A phenylalanine on one of the target's helices is the most distinctive residue of this site, an aromatic ring on a surface that mixes hydrophobic and charged side chains. The target is 6-aminohexanoate-oligomer exohydrolase from Sphingomonadales, and the design is a 73-residue minibinder with three helices. All structures here are computed, and every statement about binding is a prediction from those models, with nothing measured.

Target sequence: MKLERKRVKQIGAAAAILSLMGAGALAVRAADPEPRYHVAADAGVNEEDLRAAIDPLFDGDEDVGETRALVVMHRGEIVAERYAPGFGPETKLLGWSMGKSVTAVLVGLMVADGRLALDSPVPVAAWSQQGDPRGRITLRQLLAMTSGLDHVEDEEPLAQADTVRMLFTDGAQDMSAFAEAKPLAHAPGSHFSYSTGSTLILTDLMARMLTNNADPDARRQAMQTFIDGRLKIPAGLKSLTAEYDAAGTMIGGSFLHMTARDYAQFGELLRNHGRGPNGHQIVPEKWVDFMRTPSRRNPAYGAHLWLNRESEESVLMPGDAPQSLFGCAGHGGQYILISPGQALTVVRIGMSPDKEQRAALKRRLAKLMRLFAA

Starting binder: PVNTEDLTDEEVEKLIDETIEEKVKELRERGKSDEKIKDFLIIMYRIKNKFLNGDNPNVVFTIMEDVFAIYTA

Backbone model:
């Protein structure tokens, strides 16, 4: 459905332009310069079995919704990749909440530099009045999704969800201020609530630690310089692209973009304990260990990272993949699935809006991963 | 994905407007309420403003497509 929608939109725009020039509705597309589907002959698994596991993610019955890109890395090498028509290895892809895990890595670099501390109250000006219980919220609590703030991530009607309000409507001009204005619904540390707002508070804190200049362009430039110098360049994440709101705050909760190959390389950074592709330690090993430490209030969640354990709020594959599996997840079925016991990282980017499609997607991804010995 | 590399800013803006119009028509065909369509439009015009403020047009179209998918669920 979405592939036909995109072709219709492209055709519609092309037809409008071509109609001005006297041409028909469909423009001839240039051939892609990169392979759309590659499976390595020596992947450590049977090639035909790997193709048979990959094909249903893309071919055509819509049980998993739209898959735009898939990358499979085994033992540090790409052993399979496939892209839907119009996508390729150089296409930057929206990861939605997968960006939260990138943000947590950046927070970890600031903790390592001594700019932030896990168990200190975070210095949010809106919480600074004496007696404000939000003044006790710590960095650990924001990272582990236990701030207690009255953020509603998902709501019916959708327009009333705080995530939609913050990203798109009445909070969109200053997303962190929207998140910081929320009252407590629970005591800090007492309750798990998945919150895009908590991530925007983190990115606001990061900007304020990097510069005292409140000008939006200064905040954006300081953050971008930090990202480039500390993560993007050293980890070889050449496509990593961050968006910023009107206040100059990185929209690290939802609007980071990478190619599927670079999402896989980010997964490899975590699988390799924070060590980059050249062997250098980019993220402290203890920070990666901390990100994988279960929250006391949700065993399936670490610090901005999903864990493969049973929970009412689990999003991975308990029972269908090894317990050591962990990963990044984004709205609509974005995944970076990281299985240390299998030396495996699997990236899927797409849009699976129905919960039945997402359930089918997870079953097919688990089947693909089971081809690889633990 | 939308390829905008050869389009002028005016052509991209026109394509954004046409895309919004087509998606509204589809929401009506799916029987979505006037209130849901109004909320969708508010979000679409905020996304259009990302382009007008210099965001990459391909990113803008990806966000529009993904938000649309949410509104059809």
């Amino acid at each position: 459905m979405k592939l036909e929608r995109k072709r219709v939109k492209q055709i519609g725009a092309a037809a409008a332009i071509l109609s001005l020039m006297g041409a028909g509705a469909l423009a001839v597309r240039a051939a892609d310069p990169e392979p759309r589907y590659h499976v390595a002959a020596d992947a450590g698994v049977n090639e035909e079995d790997l193709r048979a596991a990959i094909d249903p993610l893309f071919d055509g019955d819509e049980d998993v919704g739209e898959t735009r890109a898939l990358v499979v890395m085994h033992r540090g090498e790409i052993v399979a990749e496939r892209y839907a028509p119009g996508f390729g290895p150089e296409t930057k892809l929206l990861g939605w909440s997968m960006g939260k895990s990138v943000t947590a890595v950046l927070v970890g670099l600031m903790v390592a530099d001594g700019r932030l501390a896990l168990d200190s109250p975070v210095p949010v000006a809106a919480w600074s009045q004496q007696g404000d219980p939000r003044g006790r919220i710590t960095l650990r609590q924001l990272l582990a999704m236990t701030s207690g703030l009255d953020h509603v991530e998902d709501e019916e009607p959708l327009a009333q969800a705080d995530t939609v309000r913050m990203l798109f409507t009445d909070g969109a001009q200053d997303m962190s201020a929207f998140a910081e204005a929320k009252p407590l619904a629970h005591a800090p540390g007492s309750h798990f609530s998945y919150s895009t707002g908590s991530t925007l508070i983190l990115t606001d804190l990061m900007a304020r630690m990097l510069t005292n200049n409140a000008d939006p362009d200064a905040r954006r430039q300081a953050m971008q310089t930090f990202i480039d110098g500390r993560l993007k360049i050293p980890a070889g994440l050449k496509s990593l692209t961050a968006e910023y709101d009107a206040a100059g705050t990185m929209i690290g909760g939802s609007f980071l973009h990478m190619t599927a190959r670079d999402y896989a390389q980010f997964g490899e950074l975590l699988r390799n304990h924070g060590r980059g592709p050249n062997g250098h330690q980019i993220v402290p090993e203890k920070w990666v260990d901390f990100m994988r430490t279960p929250s006391r209030r949700n065993p399936a969640y670490g610090a901005h990272l999903w864990l493969n354990r049973e929970s009412e709020e689990s999003v991975l594959m308990p029972g269908d993949a090894p317990q050591s599996l962990f990963g990044c997840a984004g709205h609509g079925g974005q995944y970076i699935l990281i299985s240390p016991g299998q030396a495996l990282t699997v990236v899927r980017i797409g849009m699976s809006p129905d919960k039945e499609q997402r359930a089918a997607l997870k079953r097919r991804l688990a089947k693909l991963m089971r081809l690889f010995a633990a | 994905p939308v390829n905008t590399e050869d389009l002028t800013d005016e052509e991209v803006e026109k394509l954004i407007d046409e895309t919004i119009e087509e998606k509204v028509k589809e929401l009506r065909e799916r029987g979505k309420s006037d209130e849901k369509i109004k909320d969708f439009l508010i979000i679409m015009y905020r996304i259009k403003n990302k382009f007008l403020n210099g965001d990459n047009p391909n990113v803008v179209f990806t966000i529009m497509e993904d938000v649309f998918a949410i509104y059809t669920a």

The binder docks mainly through helices 2 and 3, with its Ile43, Arg46, Ile47 and Ile63 gathered around that ring, target Phe168. Each mutant is compared with the baseline, meaning the best design so far.

The first mutant is Asp66→Tyr, on binder helix 3. The aspartate forms a salt bridge with target Arg68, hydrogen-bonds to target Trp96, and rests against that tryptophan and Met351. Predicted affinity falls, and the mutation is dropped. The mutant has no reliably modelled pose, so the reason has to be inferred: tyrosine cannot supply the charge that pairs with arginine, and its ring may be too large for the space.

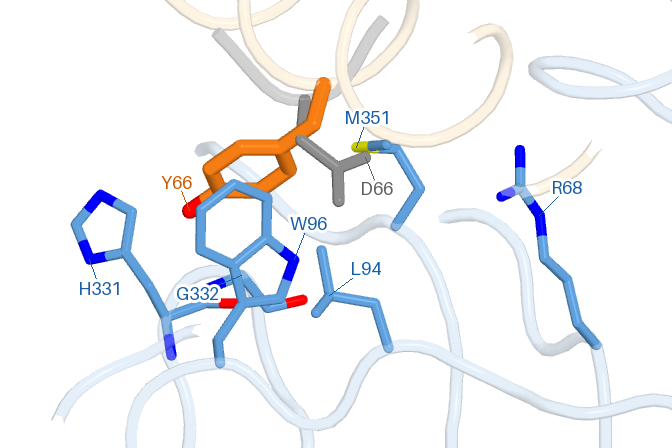
Binder Asp66→Tyr, with the old side chain in gray, the new one in orange, and target residues including Arg68, Trp96 and Met351 in blue. The close-ups each come from a single predicted structure, whose polar contacts are dashed; the description keeps to bonds found in a majority of the models.

Thr19→Asp on helix 1 comes together with Val67→Gly on helix 3. The threonine has no stable contact with the target, while the valine only grazes target Trp96 and Phe168. This mutant is a far poorer predicted binder and is set aside. It cannot be placed on the target with confidence. Glycine and aspartate both tend to destabilize helices, so the binder's fold may suffer, but the effects of the two mutations cannot be separated.

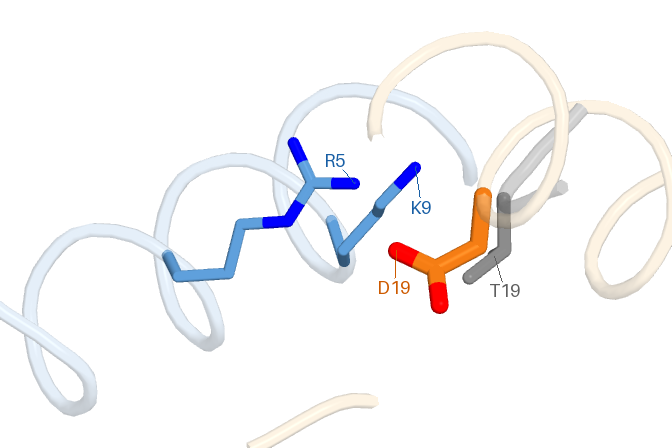
Binder Thr19→Asp with target Arg5 and Lys9, the mutant overlaid on the baseline pose.

The next mutant combines Asp39→Leu on helix 2 with Val59→Tyr on helix 3, where the original residues lie against target Ala159 and His257, respectively. Predicted binding is essentially unchanged, so the starting design remains the baseline. In a shifted pose, the leucine meets target Leu158, Ala159 and Val164, and the tyrosine lies along target Leu93 and Leu94, hydrogen-bonding to the latter's backbone. Helix 2 gains other contacts too, but binder Asp66 loses its hold on target Trp96, and binder Ala69 leaves Met351. The gains and losses plausibly cancel.

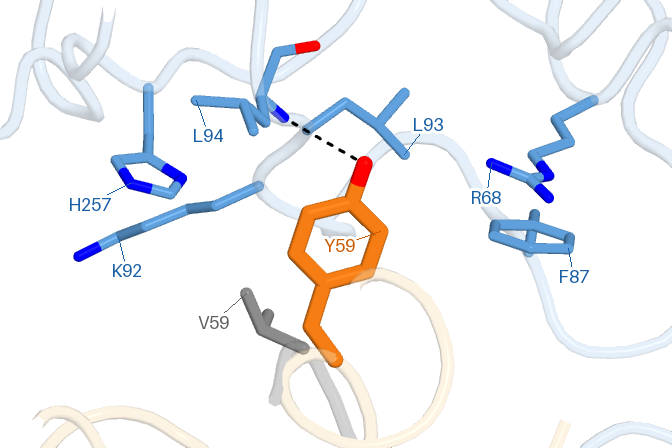
Binder Val59→Tyr among target Leu93, Leu94 and His257, with the old binder overlaid on the new pose.

Phe68→Leu and Thr72→Ile change two helix 3 residues that make no consistent contact with the target. The pair is predicted to impair binding and is not kept. No dependable pose emerges, and the contacts do not explain the loss. One possibility is a change in how the binder's own helices fit together.

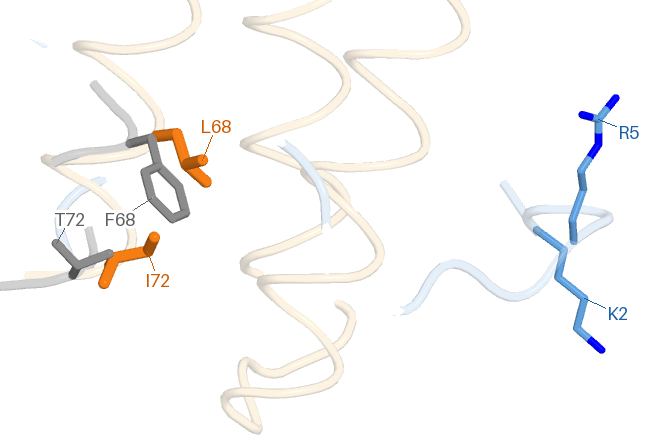
Binder Phe68→Leu and Thr72→Ile, shown with target Lys2 and Arg5.

On helix 2, Ile43→Tyr is paired with Lys50→His. The isoleucine touches target Phe168, and the lysine forms a salt bridge with target Glu243. The mutant scores below the baseline, which stays as it is. Its placement is uncertain. Tyrosine may fit poorly where a smaller aliphatic group sat, and a short, mostly neutral histidine is unlikely to reproduce the lysine's contacts, so either mutation could be responsible.

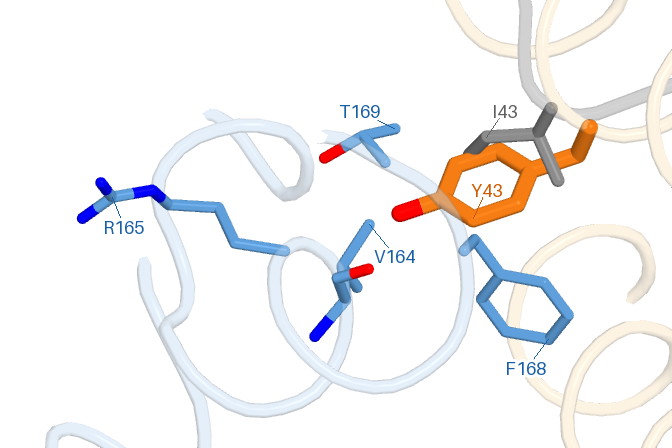
Binder Ile43→Tyr near target Val164, Phe168 and Thr169, the mutant superimposed on the baseline pose.

Asp55→Ile alters the loop between helices 2 and 3, where the aspartate sits close to another acid, target Glu243. Predicted affinity rises sharply, and this mutant becomes the baseline. The isoleucine nestles against target Glu243 and His257. As the pose adjusts, binder Ile63 reaches target Leu94 and Trp96 and binder Val59 reaches Lys92, although binder Ala69 slips away from Met351. The likely explanation is that removing the repulsion between carboxylates lets the loop settle, while the nonpolar side chain adds packing of its own.

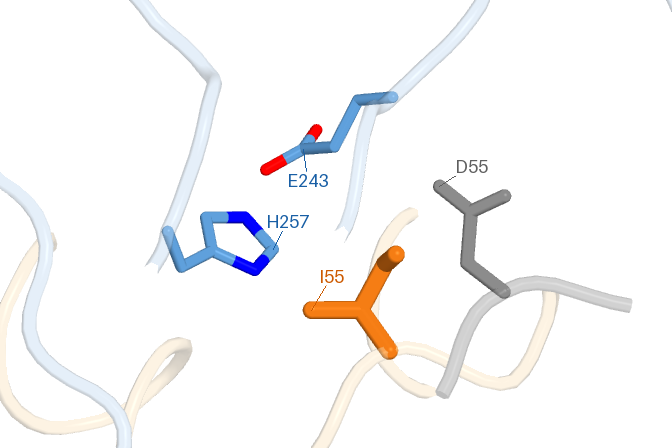
Binder Asp55→Ile beside target Glu243 and His257.

With Ile55 in place, Lys50→Leu replaces the lysine that bridges to target Glu243 and leans on Phe255. It scores about level with the baseline and is not carried forward. The binder adopts a different pose, with the leucine against target Phe168 and Phe255. Hydrophobic contact appears able to make up for the salt bridge here, though the change of pose complicates the comparison.

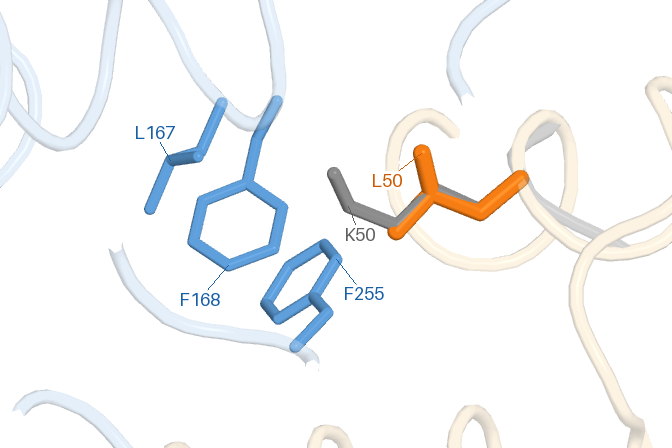
Binder Lys50→Leu with target Leu167, Phe168 and Phe255, the old binder superimposed on the new pose.

Glu5→Asp shortens a side chain in the binder's N-terminal loop that has no lasting contact with the target. Predicted affinity holds about steady, and the baseline keeps its glutamate. The aspartate finds no regular partner either, as one might expect of a conservative swap outside the interface. A shift in pose adds some helix 3 contacts and removes another, with no evident net effect.

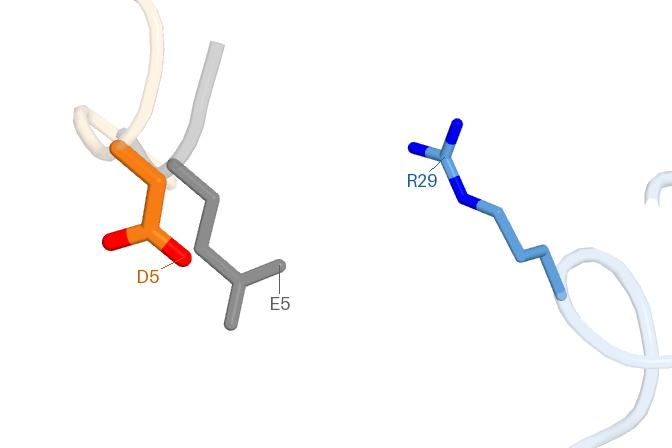
Binder Glu5→Asp, shown with target Arg29.

Glu18→Ile puts a hydrophobic residue on helix 1, in place of a glutamate that does not steadily engage the target. Predicted binding is again about the same, and the mutation is left behind. Although the pose moves, the isoleucine also stays out of the interface, which probably leaves its nonpolar surface with nothing to contribute.

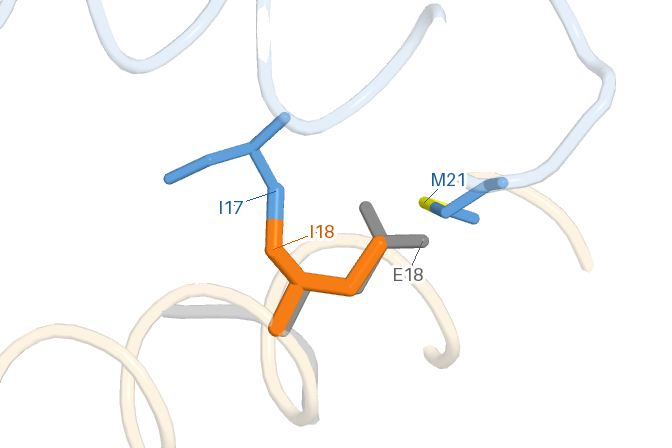
Binder Glu18→Ile with target Ile17 and Met21, the old binder overlaid on the new pose.

Another mutant joins Glu5→Asp to Ala69→Val. The glutamate lies outside the interface, and the alanine, on helix 3, lightly brushes target Met351 and Pro353. Predicted binding is greatly reduced, so neither mutation is kept. There is no trustworthy pose to inspect, but Glu5→Asp alone is neutral on this same baseline, which points to the valine. Its branched side chain may crowd the target or sit less comfortably in the helix than alanine does.

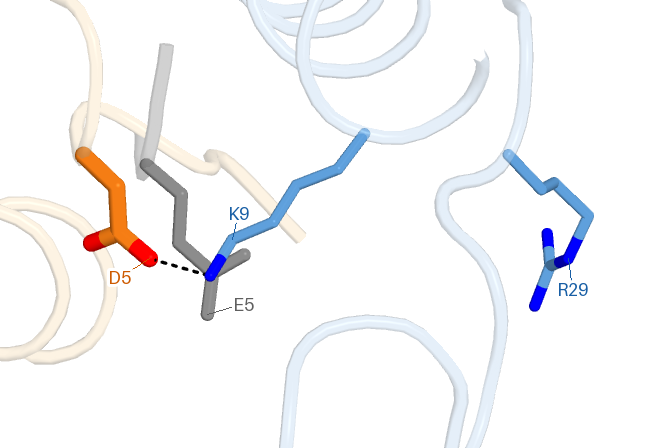
The binder's Glu5→Asp mutation, drawn with target Lys9 and Arg29.

Asp6→Gly in the N-terminal loop is tried with Arg46→Gly on helix 2. The aspartate has no persistent target contact, whereas the arginine lies against target Phe168 and hydrogen-bonds to its backbone. The result is a better predicted binder, and both mutations enter the baseline. Gly46 hardly reaches Phe168, but the binder moves so that its Asp39 touches target Pro157 and hydrogen-bonds to the backbone of Leu158 and Ala159. In exchange, binder Ile43 leaves Phe168, binder Val59 leaves Lys92, and binder Lys50 gives up its salt bridge. Removing the long arginine may let helix 2 reseat, although neither glycine is tested alone.

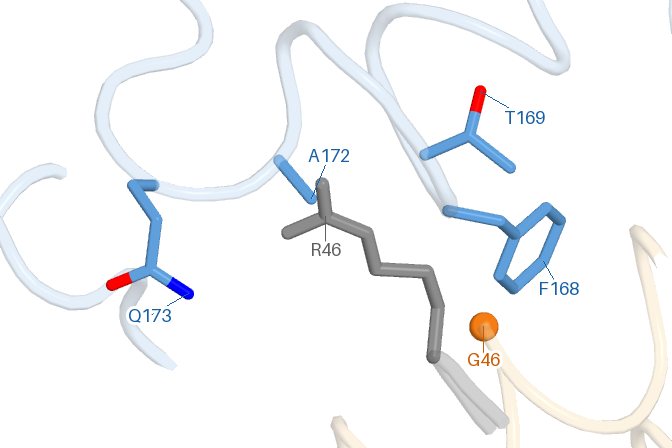
Binder Arg46→Gly near target Phe168, Thr169, Ala172 and Gln173.

Ile47→Trp enlarges a helix 2 residue that rests on target Phe168. This mutant scores far below the baseline and is discarded. The tryptophan does contact target Phe168 and Phe255, and its backbone hydrogen-bonds to that of Phe168. However, binder Lys50 loses both rings and its hydrogen bond to the target's Leu167 backbone, moving over to Thr169 and Gln173. The bulky indole seems to displace a well-seated neighbour, a reminder that a residue can gain contacts at the expense of the wider interface.

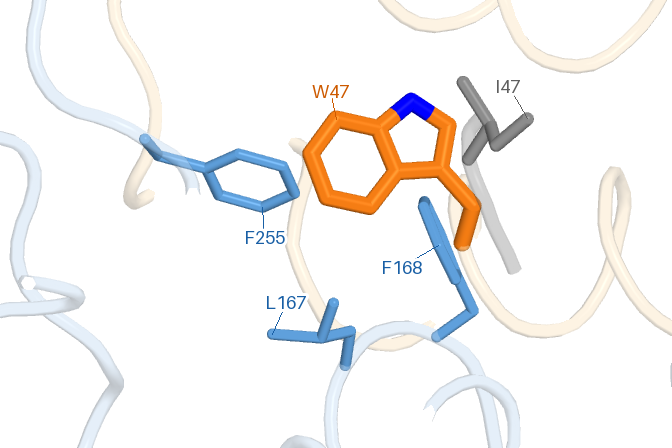
Binder Ile47→Trp with target Leu167, Phe168 and Phe255.

Asp39→Ser and Ile43→Tyr fall on neighbouring turns of helix 2. The aspartate touches target Pro157 and hydrogen-bonds to the backbone of Leu158 and Ala159, while the isoleucine fits against target Leu158, Ala159 and Val164. Predicted affinity falls, and the baseline stands. The serine only skims the stretch that the aspartate held, the tyrosine lies on target Val164 and Phe168, and binder Lys36 loses a salt bridge with target Glu156. The missing hydrogen bonds are a plausible cause. So is the tyrosine, which appears in two poorer mutants but never by itself.

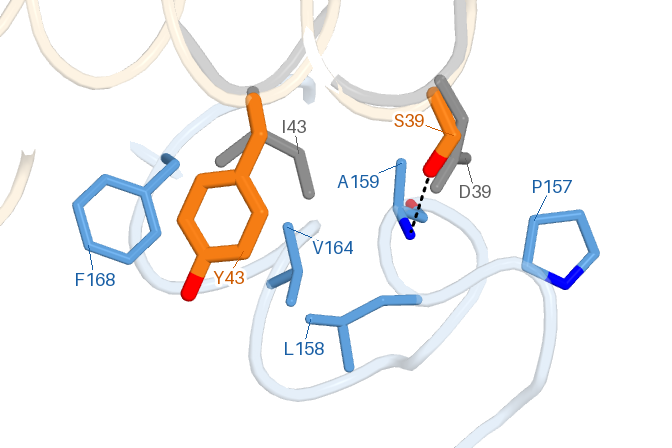
Binder Asp39→Ser and Ile43→Tyr with target Pro157, Leu158, Ala159, Val164 and Phe168.

The best design overall carries Asp6→Gly, Arg46→Gly and Asp55→Ile. It is a far better predicted binder than the start, and its interface is modelled with confidence.

Final binder: PVNTEGLTDEEVEKLIDETIEEKVKELRERGKSDEKIKDFLIIMYGIKNKFLNGINPNVVFTIMEDVFAIYTA

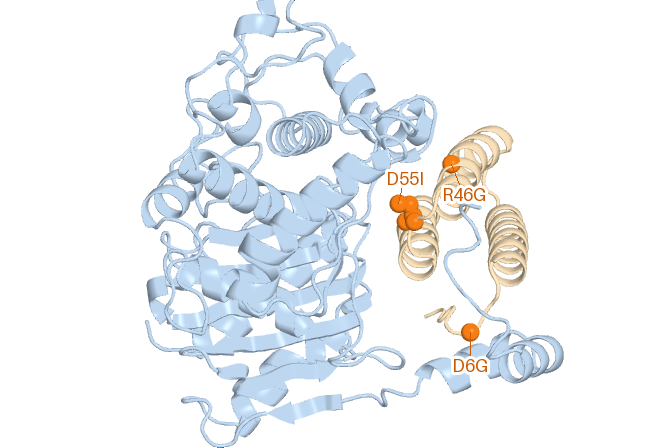
The whole final complex, with the target in pale blue, the binder in pale orange, and the side chains that differ from the start as orange spheres.

For this target, the predictions favor medium-sized aliphatic side chains over the hydrophobic patch: binder Ile47 and Ile63 on target Phe168, with Ile63 also reaching Trp96 and Phe255, and binder Ile43, Ile70 and the aromatic Tyr71 around target Leu158. The clearest preference is at binder position 55, where an uncharged, hydrophobic residue suits target Glu243 much better than an acid does.

Polar anchors flank that patch in the models. Binder Asp66 is favored opposite target Arg68 and Trp96, while binder Asp39 holds the backbone of Leu158 and Ala159 and binder Lys36 pairs with Glu156. There is some latitude, since in earlier baselines leucine is tolerated at binder position 50 and, alongside Tyr59, at position 39. Position 46 needs no long side chain, at least in combination with Gly6.

The predictions argue against large aromatics at binder positions 47 and 66, and possibly 43, and against replacing the small Ala69 with valine. More tentatively, because those mutations come only in pairs, they favor leaving binder Thr19, Val67, Phe68 and Thr72 as they are.